Scientist: The target is a DUF3006 domain-containing protein from Eubacteriales: MDLLIVDRIEENTAVCEDEQGNMQSIPLSQLPAGVKEGDCLVRKEDGYLIDRQLTQRRRQEILDLQNSLWN

The starting binder is this nanobody: QVQLQESGGGLVQPGGSLTLSCAASGYTSRDYIVGWFRQAPGKENEGVAAITWLLGTTTYADSVKGRFTISRDNAKDTVYLRMNSLKPEDTAIYYCASIQLRLDLSDRYEYWGQGTQVTVSS

Co-folded model of the target and the binder:
């Protein structure tokens, strides 16, 4: 359970989906500034970091999947 | 759990417009793709338009580009397909479908609505 995806940001928390599909509420104080919906988070010693490479790769894979719906 | 309900179909003259709605319920996350598919008599099912809920990225079939617009309403958990400049070739049963995504994209679930008839005829 080292990975999260940000589902939505509410008040002072980010509601995130974990690897099992469960929703986790993470205080924004434990997240990097600028976190937004769709970001992939990895757990580190000092809280969570945005994994920007994984975030970009996952977005491209979702786009590829979305485009494949035609064929 | 997850349920999709289409509405807005009907009979319209060529050149007319319709807006289809897909109301979604039972989702615990917003990590999904919603698409519109259609099936005309004697033809295979074909994708029309899709939108990624979290990212808002839209895609369209070439045959509907410039005429159809997919959009979403976060507050109502509803996806819309606005269809303009309708042609007889657009006559079909239109289905809303969604793909619920997981962190592992090979682990995904597909849900379908019942369909709504769109008929474009003089």
């Amino acid at each position: 359970m080292d990975l999260l995806i940000v589902d939505r940001i509410e008040e002072n928390t980010a509601v995130c989906e974990d690897e099992q599909g469960n929703m986790q509420s993470i205080p924004l104080s434990q997240l990097p500034a600028g976190v937004k919906e769709g970001d992939c988070l990895v757990r580190k010693e000092d809280g969570y970091l945005i994994d920007r490479q994984l975030t970009q790769r996952r977005r491209q894979e979702i786009l590829d999947l979305q485009n494949s719906l035609w064929n | 759990q997850v349920q999709l309900q289409e509405s807005g179909g009907g009979l319209v003259q060529p050149g007319g417009s319709l807006t289809l709605s897909c109301a979604a319920s039972g989702y615990t996350s917003r990590d999904y793709i919603v698409g519109w598919f259609r099936q005309a008599p004697g033809k295979e099912n074909e994708g029309v338009a899709a939108i990624t809920w979290l990212l808002g990225t839209t895609t369209y079939a070439d045959s509907v580009k410039g005429r159809f617009t997919i959009s979403r309403d976060n507050a109502k958990d509803t996806v819309y397909l606005r269809m303009n400049s309708l042609k007889p070739e657009d006559t079909a049963i239109y289905y809303c479908a969604s793909i619920q995504l997981r962190l592992d994209l090979s682990d995904r679930y597909e849900y379908w609505g019942q369909g709504t008839q769109v008929t474009v005829s003089s």

Colleague: All structures and binding outcomes here are computed, not measured.

Scientist: Numbering each chain sequentially, what does Y109K do in the binder's CDR3, where the tyrosine has no lasting target contact?

Colleague: It ranks about level, so the start remains the working design. Lysine makes no lasting contact either, which may explain why.

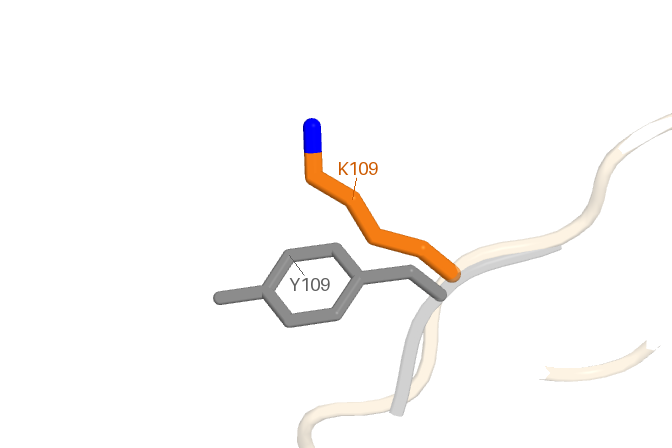
Y109K, with no target residue near enough to draw; close-ups show old side chains gray, new ones orange and target residues blue. Throughout, dashed lines are the polar contacts of just the one model drawn; the text goes by what most predictions agree on, which may be fewer bonds.

Scientist: What about R30N, T59I and L101I together? In CDR1, R30 has a backbone hydrogen bond with target D7; in CDR2, T59 hydrogen-bonds to target Q66; in CDR3, L101 rests against target I62.

Colleague: That variant is predicted to bind worse. It cannot be placed reliably on the target, and no single replacement can be blamed.

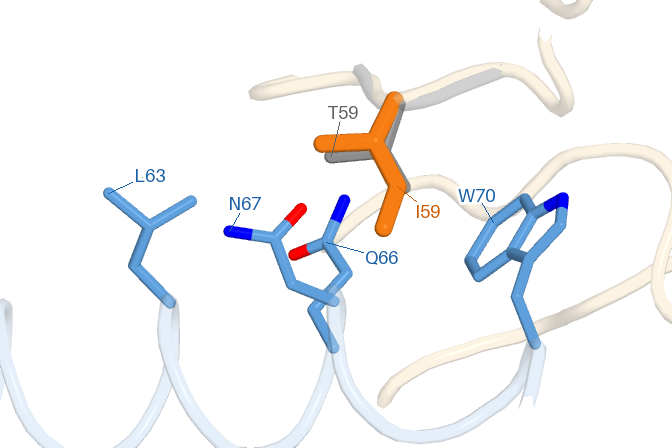
T59I, overlaid on the earlier pose, with target L63, Q66, N67 and W70.

Scientist: And L55M, T59E and L105S? Besides the bond to target Q66, this involves CDR2's L55, against target R59, and CDR3's L105, against target R58, E61 and I62.

Colleague: It ranks far worse, with no dependable pose. Disturbing several contacts with the target's helical face at once may be too much.

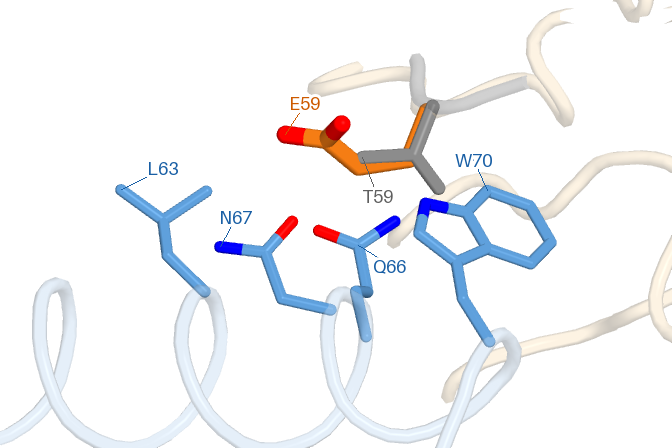
T59E with target L63, Q66, N67 and W70.

Scientist: CDR2's T52 hydrogen-bonds to target Q66. How does T52N fare?

Colleague: It comes out ahead in the prediction and becomes the working design. Asparagine only grazes target I62 and Q66, but binder R30 and L54 gain packing against target D7 and G38, respectively. The benefit may come indirectly, from how the loops settle.

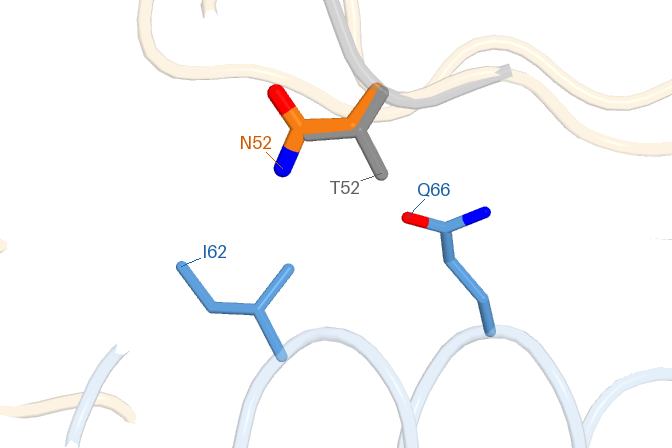
T52N with target I62 and Q66.

Scientist: CDR3's Q100 has no stable partner on the target. What happens with Q100Y?

Colleague: The variant ranks worse. Tyrosine brushes target E17, while binder R102 loses its salt bridge to that glutamate, probably a poor exchange in this setting.

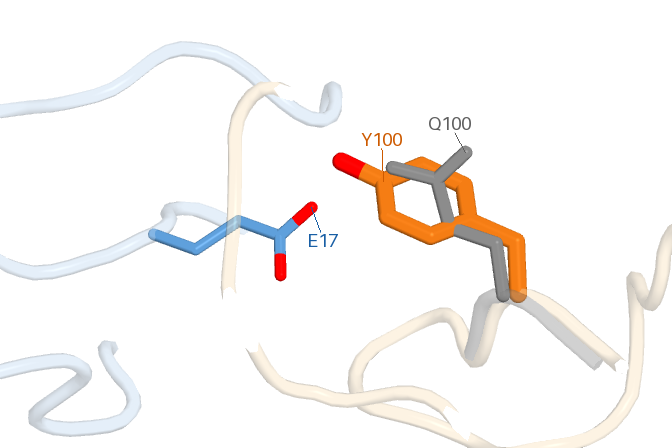
Q100Y with target E17.

Scientist: Suppose D31Y, T57D and R102Q come together. Binder D31 pairs with target R58 but lies near the negative E17. Binder T57 has a backbone bond with target Q66, and binder R102 contacts target E17, G21 and R58.

Colleague: Predicted binding is about unchanged, so the working design stays. Tyrosine meets target I5 and I62 and hydrogen-bonds to R58, and the new aspartate forms a salt bridge with target R59. Glutamine keeps only the backbone bond to target R58. Gains and losses may cancel.

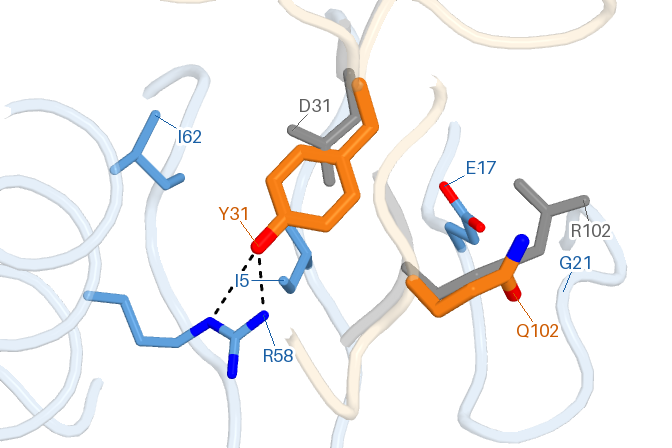
D31Y and R102Q with target I5, E17, G21, R58 and I62.

Scientist: What of L105Y, where the leucine lies against target R58, E61 and I62?

Colleague: It falls behind in the prediction. Tyrosine contacts target L65 instead, binder R108 loses its contact there, and binder R102 loses its backbone bond to target R58. The ring may be too bulky for leucine's place.

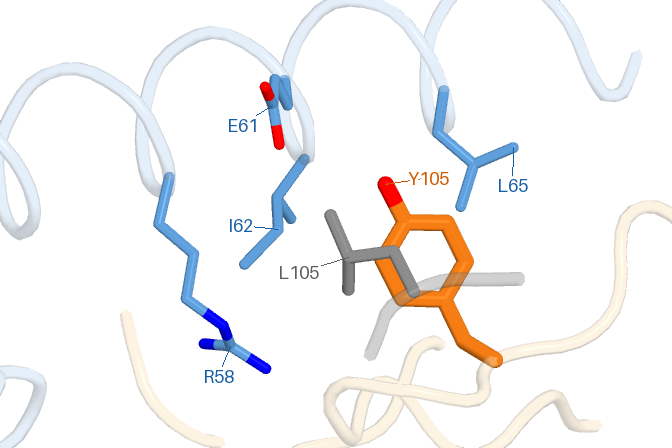
L105Y with target R58, E61, I62 and L65.

Scientist: And D31Y alone, replacing the aspartate beside target E17 and R58?

Colleague: It is predicted to bind worse. The ring now lies against target I5, V6, D7 and G38, bonding to V6's backbone, while binder S29, R30 and I33 each lose packing. Accommodating it seems to unsettle CDR1.

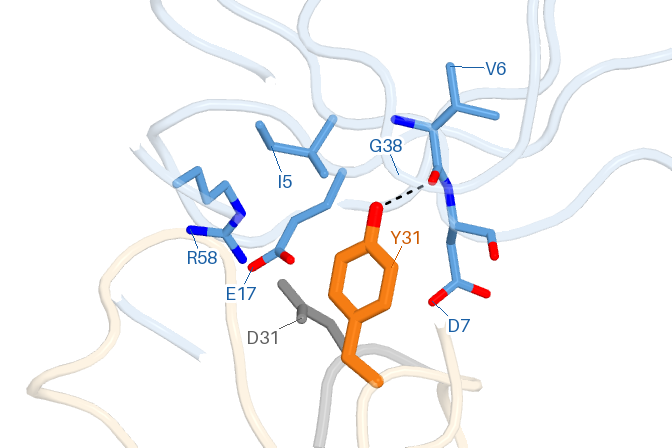
D31Y with target I5, V6, D7, E17, G38 and R58.

Scientist: Binder N52 only skims target I62 and Q66. Does N52S matter?

Colleague: The ranking hardly moves, and asparagine stays. Serine touches the same residues just as lightly. Perhaps both suit this loop better than the original threonine, which branches close to the backbone.

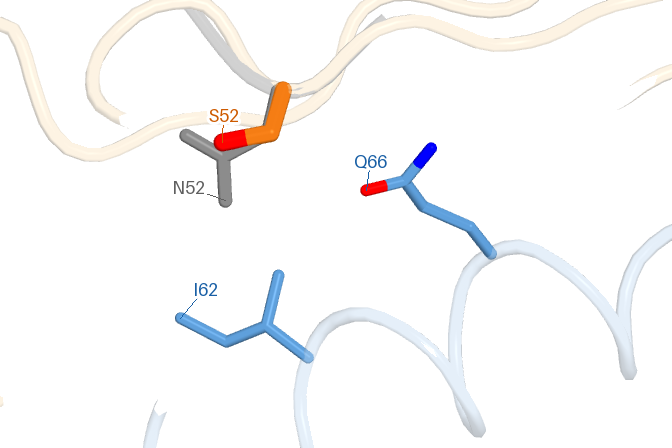
N52S with target I62 and Q66.

Scientist: CDR1's I33 nestles against target I62, L65 and Q66. What does I33R do?

Colleague: It comes out far behind in the prediction. Of those partners, arginine keeps only Q66. A long, charged side chain probably suits this largely hydrophobic patch poorly.

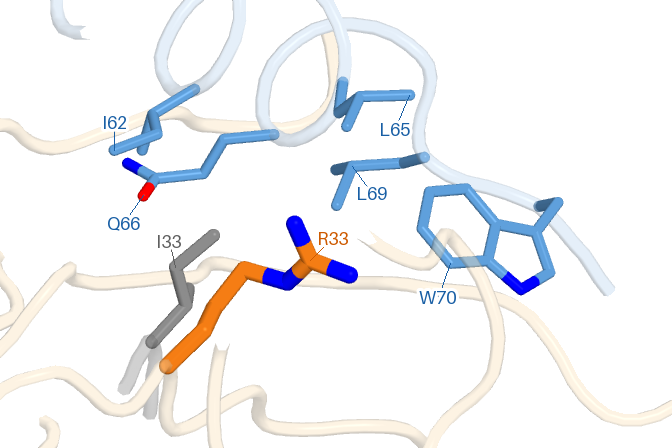
I33R with target I62, L65, Q66, L69 and W70.

Scientist: How about R30L, N52T and R108S? Binder R30 contacts target D7 and R8 and pairs with E37; binder N52 grazes the helix; CDR3's R108 leans on target L65.

Colleague: The variant ranks far worse, and its placement is uncertain. It undoes the earlier gain at 52 and removes a charge facing acidic residues. Either may contribute, as may shortening residue 108.

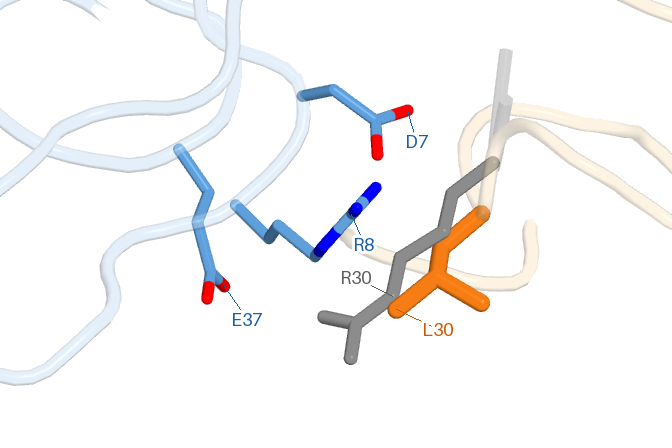
R30L with target D7, R8 and E37.

Scientist: Within CDR3, take I99V, L101K and R102H. The isoleucine brushes target L69, the leucine meets target I62, and the arginine contacts target E17, G21 and R58.

Colleague: Predicted binding is far worse, with no trustworthy pose. Putting charged lysine beside hydrophobic target I62 is a plausible cause, but these replacements cannot be separated.

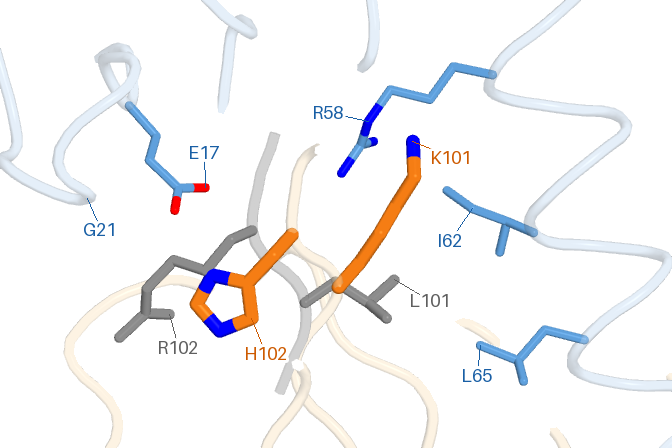
L101K and R102H, overlaid on the earlier pose, with target E17, G21, R58, I62 and L65.

Scientist: What about N52Y, Q100Y and L105Q? The asparagine skims target I62 and Q66, the glutamine has no steady partner, and the leucine covers target R58, E61 and I62.

Colleague: This ranks better, and all three enter the working design. Binder Y52 settles against target I62, binder Y100 packs and hydrogen-bonds with target E17, and binder Q105 just reaches target E61. The rings may compensate for binder R102 losing its salt bridge and backbone bond. Q100Y alone ranks worse, so its effect appears to depend on its companions.

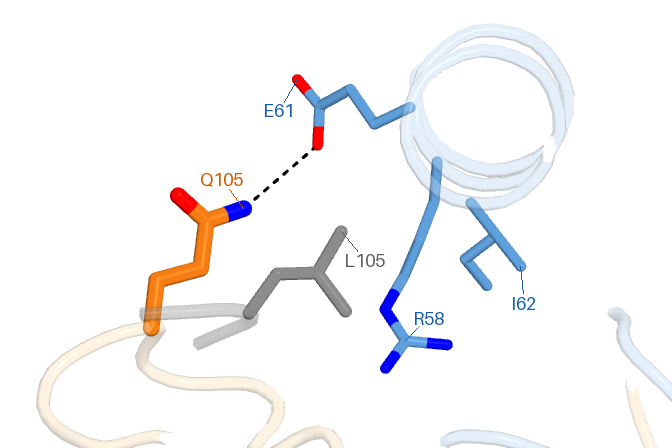
L105Q with target R58, E61 and I62.

Scientist: Consider D31Q, Y52M and L54W. The aspartate pairs with target R58, the tyrosine meets target I62, and CDR2's leucine touches target E37.

Colleague: That variant is predicted to bind far worse. Glutamine turns to target I5 and D7, methionine contacts target I62 and L63, and tryptophan spans target E37, G38 and R59. Losing the link from 31 to target R58 may matter, but the contacts don't readily explain so large a drop.

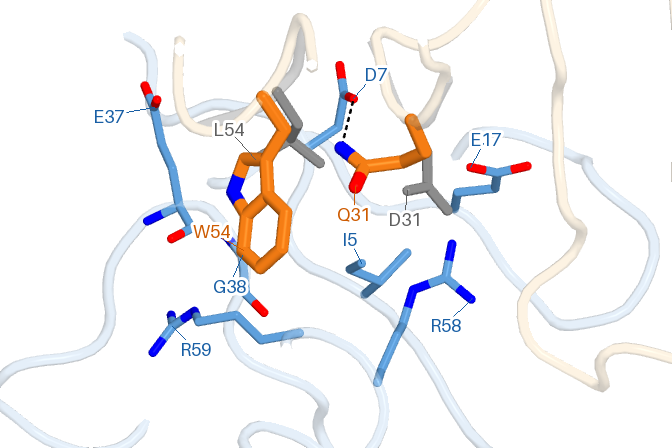
D31Q and L54W with target I5, D7, E17, E37, G38, R58 and R59.

Scientist: Binder Y109 still lacks a lasting target contact. What does Y109K do in this working design?

Colleague: Here it comes out ahead in the prediction and is kept. Lysine has no steady partner, though binder S29 gains a hydrogen bond to target E17. The effect looks indirect, and why it depends on the background is unclear.

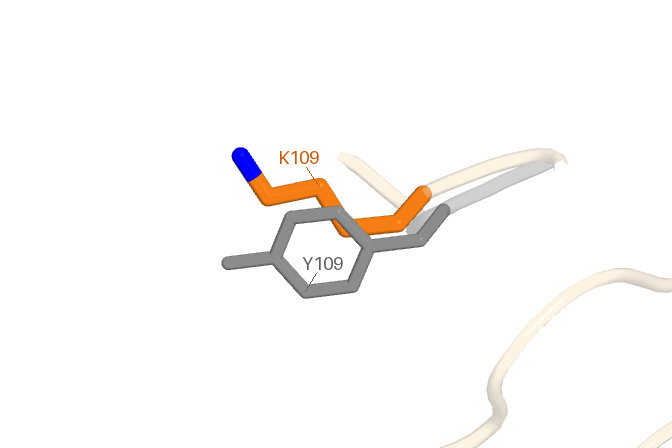
Y109K, with no target residue close enough to show.

Scientist: And E110V next door, where the binder's glutamate also has no steady target contact?

Colleague: It ranks about the same and is not carried forward. Valine doesn't engage the target either, suggesting this position matters little to the interface.

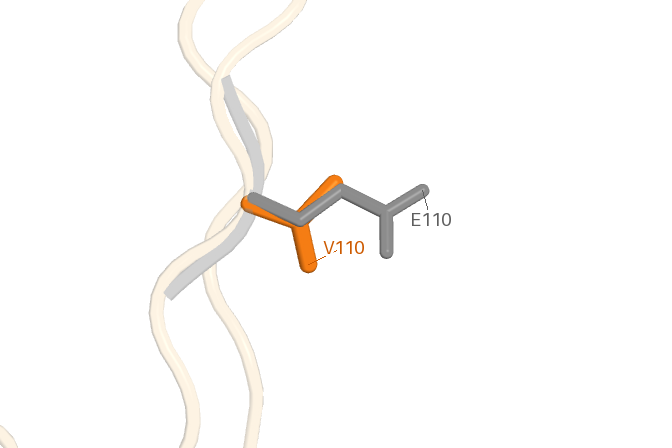
E110V, with no target residue close enough to show.

Scientist: Binder R30 now has salt bridges to target D7 and E37, plus backbone bonds with D7. How does R30T compare?

Colleague: It ranks worse. Threonine still packs and hydrogen-bonds with target D7, but the salt bridges vanish. This acidic patch seems to favor a positive charge.

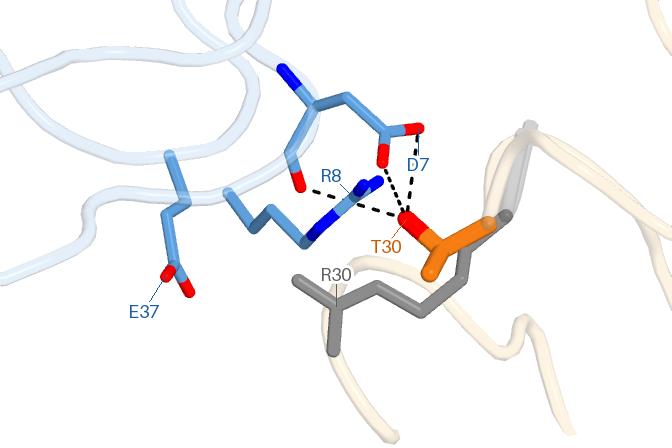
R30T with target D7, R8 and E37.

Scientist: What about D31N? The aspartate still pairs with target R58 while sitting near E17.

Colleague: It is predicted to bind better and joins the working design. Asparagine hydrogen-bonds to both target residues. It probably relieves the repulsion between negative charges without adding tyrosine's bulk.

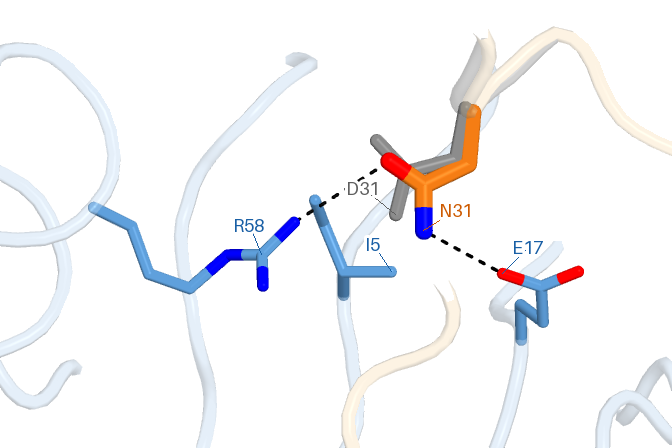
D31N with target I5, E17 and R58.

Scientist: And N31T, I33N and Y100L? The asparagine links target E17 and R58, the isoleucine contacts target I62, L65 and Q66, and the tyrosine holds target E17.

Colleague: The variant lands far behind in the prediction. Threonine touches target I5 and bonds to E17 but not R58. Binder N33 retains only target Q66, and leucine makes no stable contact. Both polar and hydrophobic losses probably contribute.

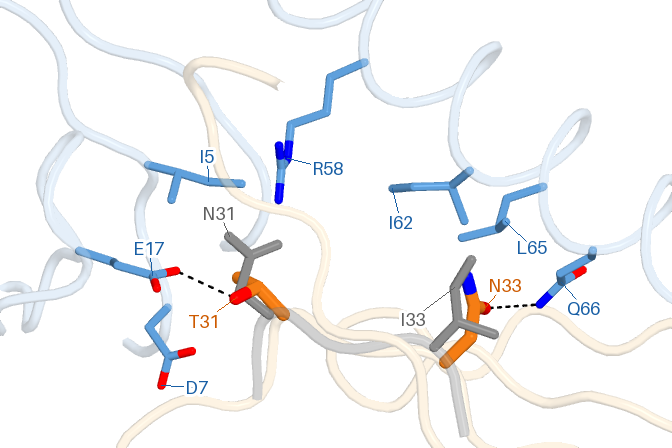
I33N and N31T with target I5, D7, E17, R58, I62, L65 and Q66.

Scientist: Which design is best overall?

Colleague: The one carrying D31N, T52Y, Q100Y, L105Q and Y109K ranks far better than the start, with a confidently predicted interface: QVQLQESGGGLVQPGGSLTLSCAASGYTSRNYIVGWFRQAPGKENEGVAAIYWLLGTTTYADSVKGRFTISRDNAKDTVYLRMNSLKPEDTAIYYCASIYLRLDQSDRKEYWGQGTQVTVSS

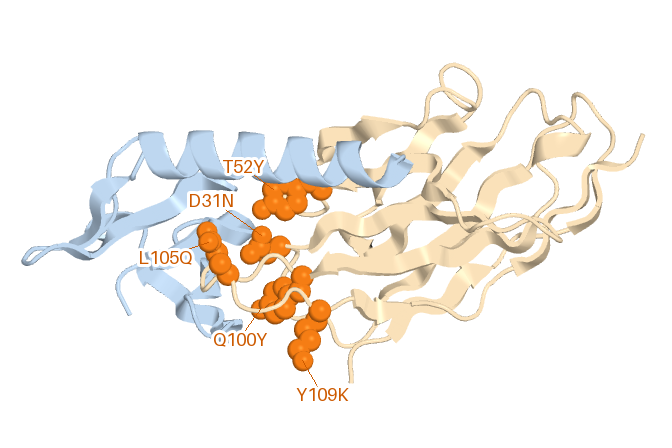
The final complex, with the target pale blue, the binder pale orange and side chains differing from the start as orange spheres.

Scientist: So what does this target want from a binder?

Colleague: The predictions favor hydrophobic cover around target I62 and L65, supplied by binder I33, Y52 and L101, with backbone bonds from binder A50 and T57 to target Q66. Binder L103 covers the target's strand at L3 to I5, though no variant tests it.

On the polar surface, they favor a positive side chain at binder 30, facing target D7 and E37, and a small neutral amide at binder 31, bridging target E17 and R58. Tyrosines at binder 52 and 100 with glutamine at 105 are favored as a set, and lysine at 109 helps only with that set present.

They disfavor arginine at binder 33, losing the charge at 30, and tyrosine introduced alone at 31, 100 or 105. New contacts are best judged alongside those they displace.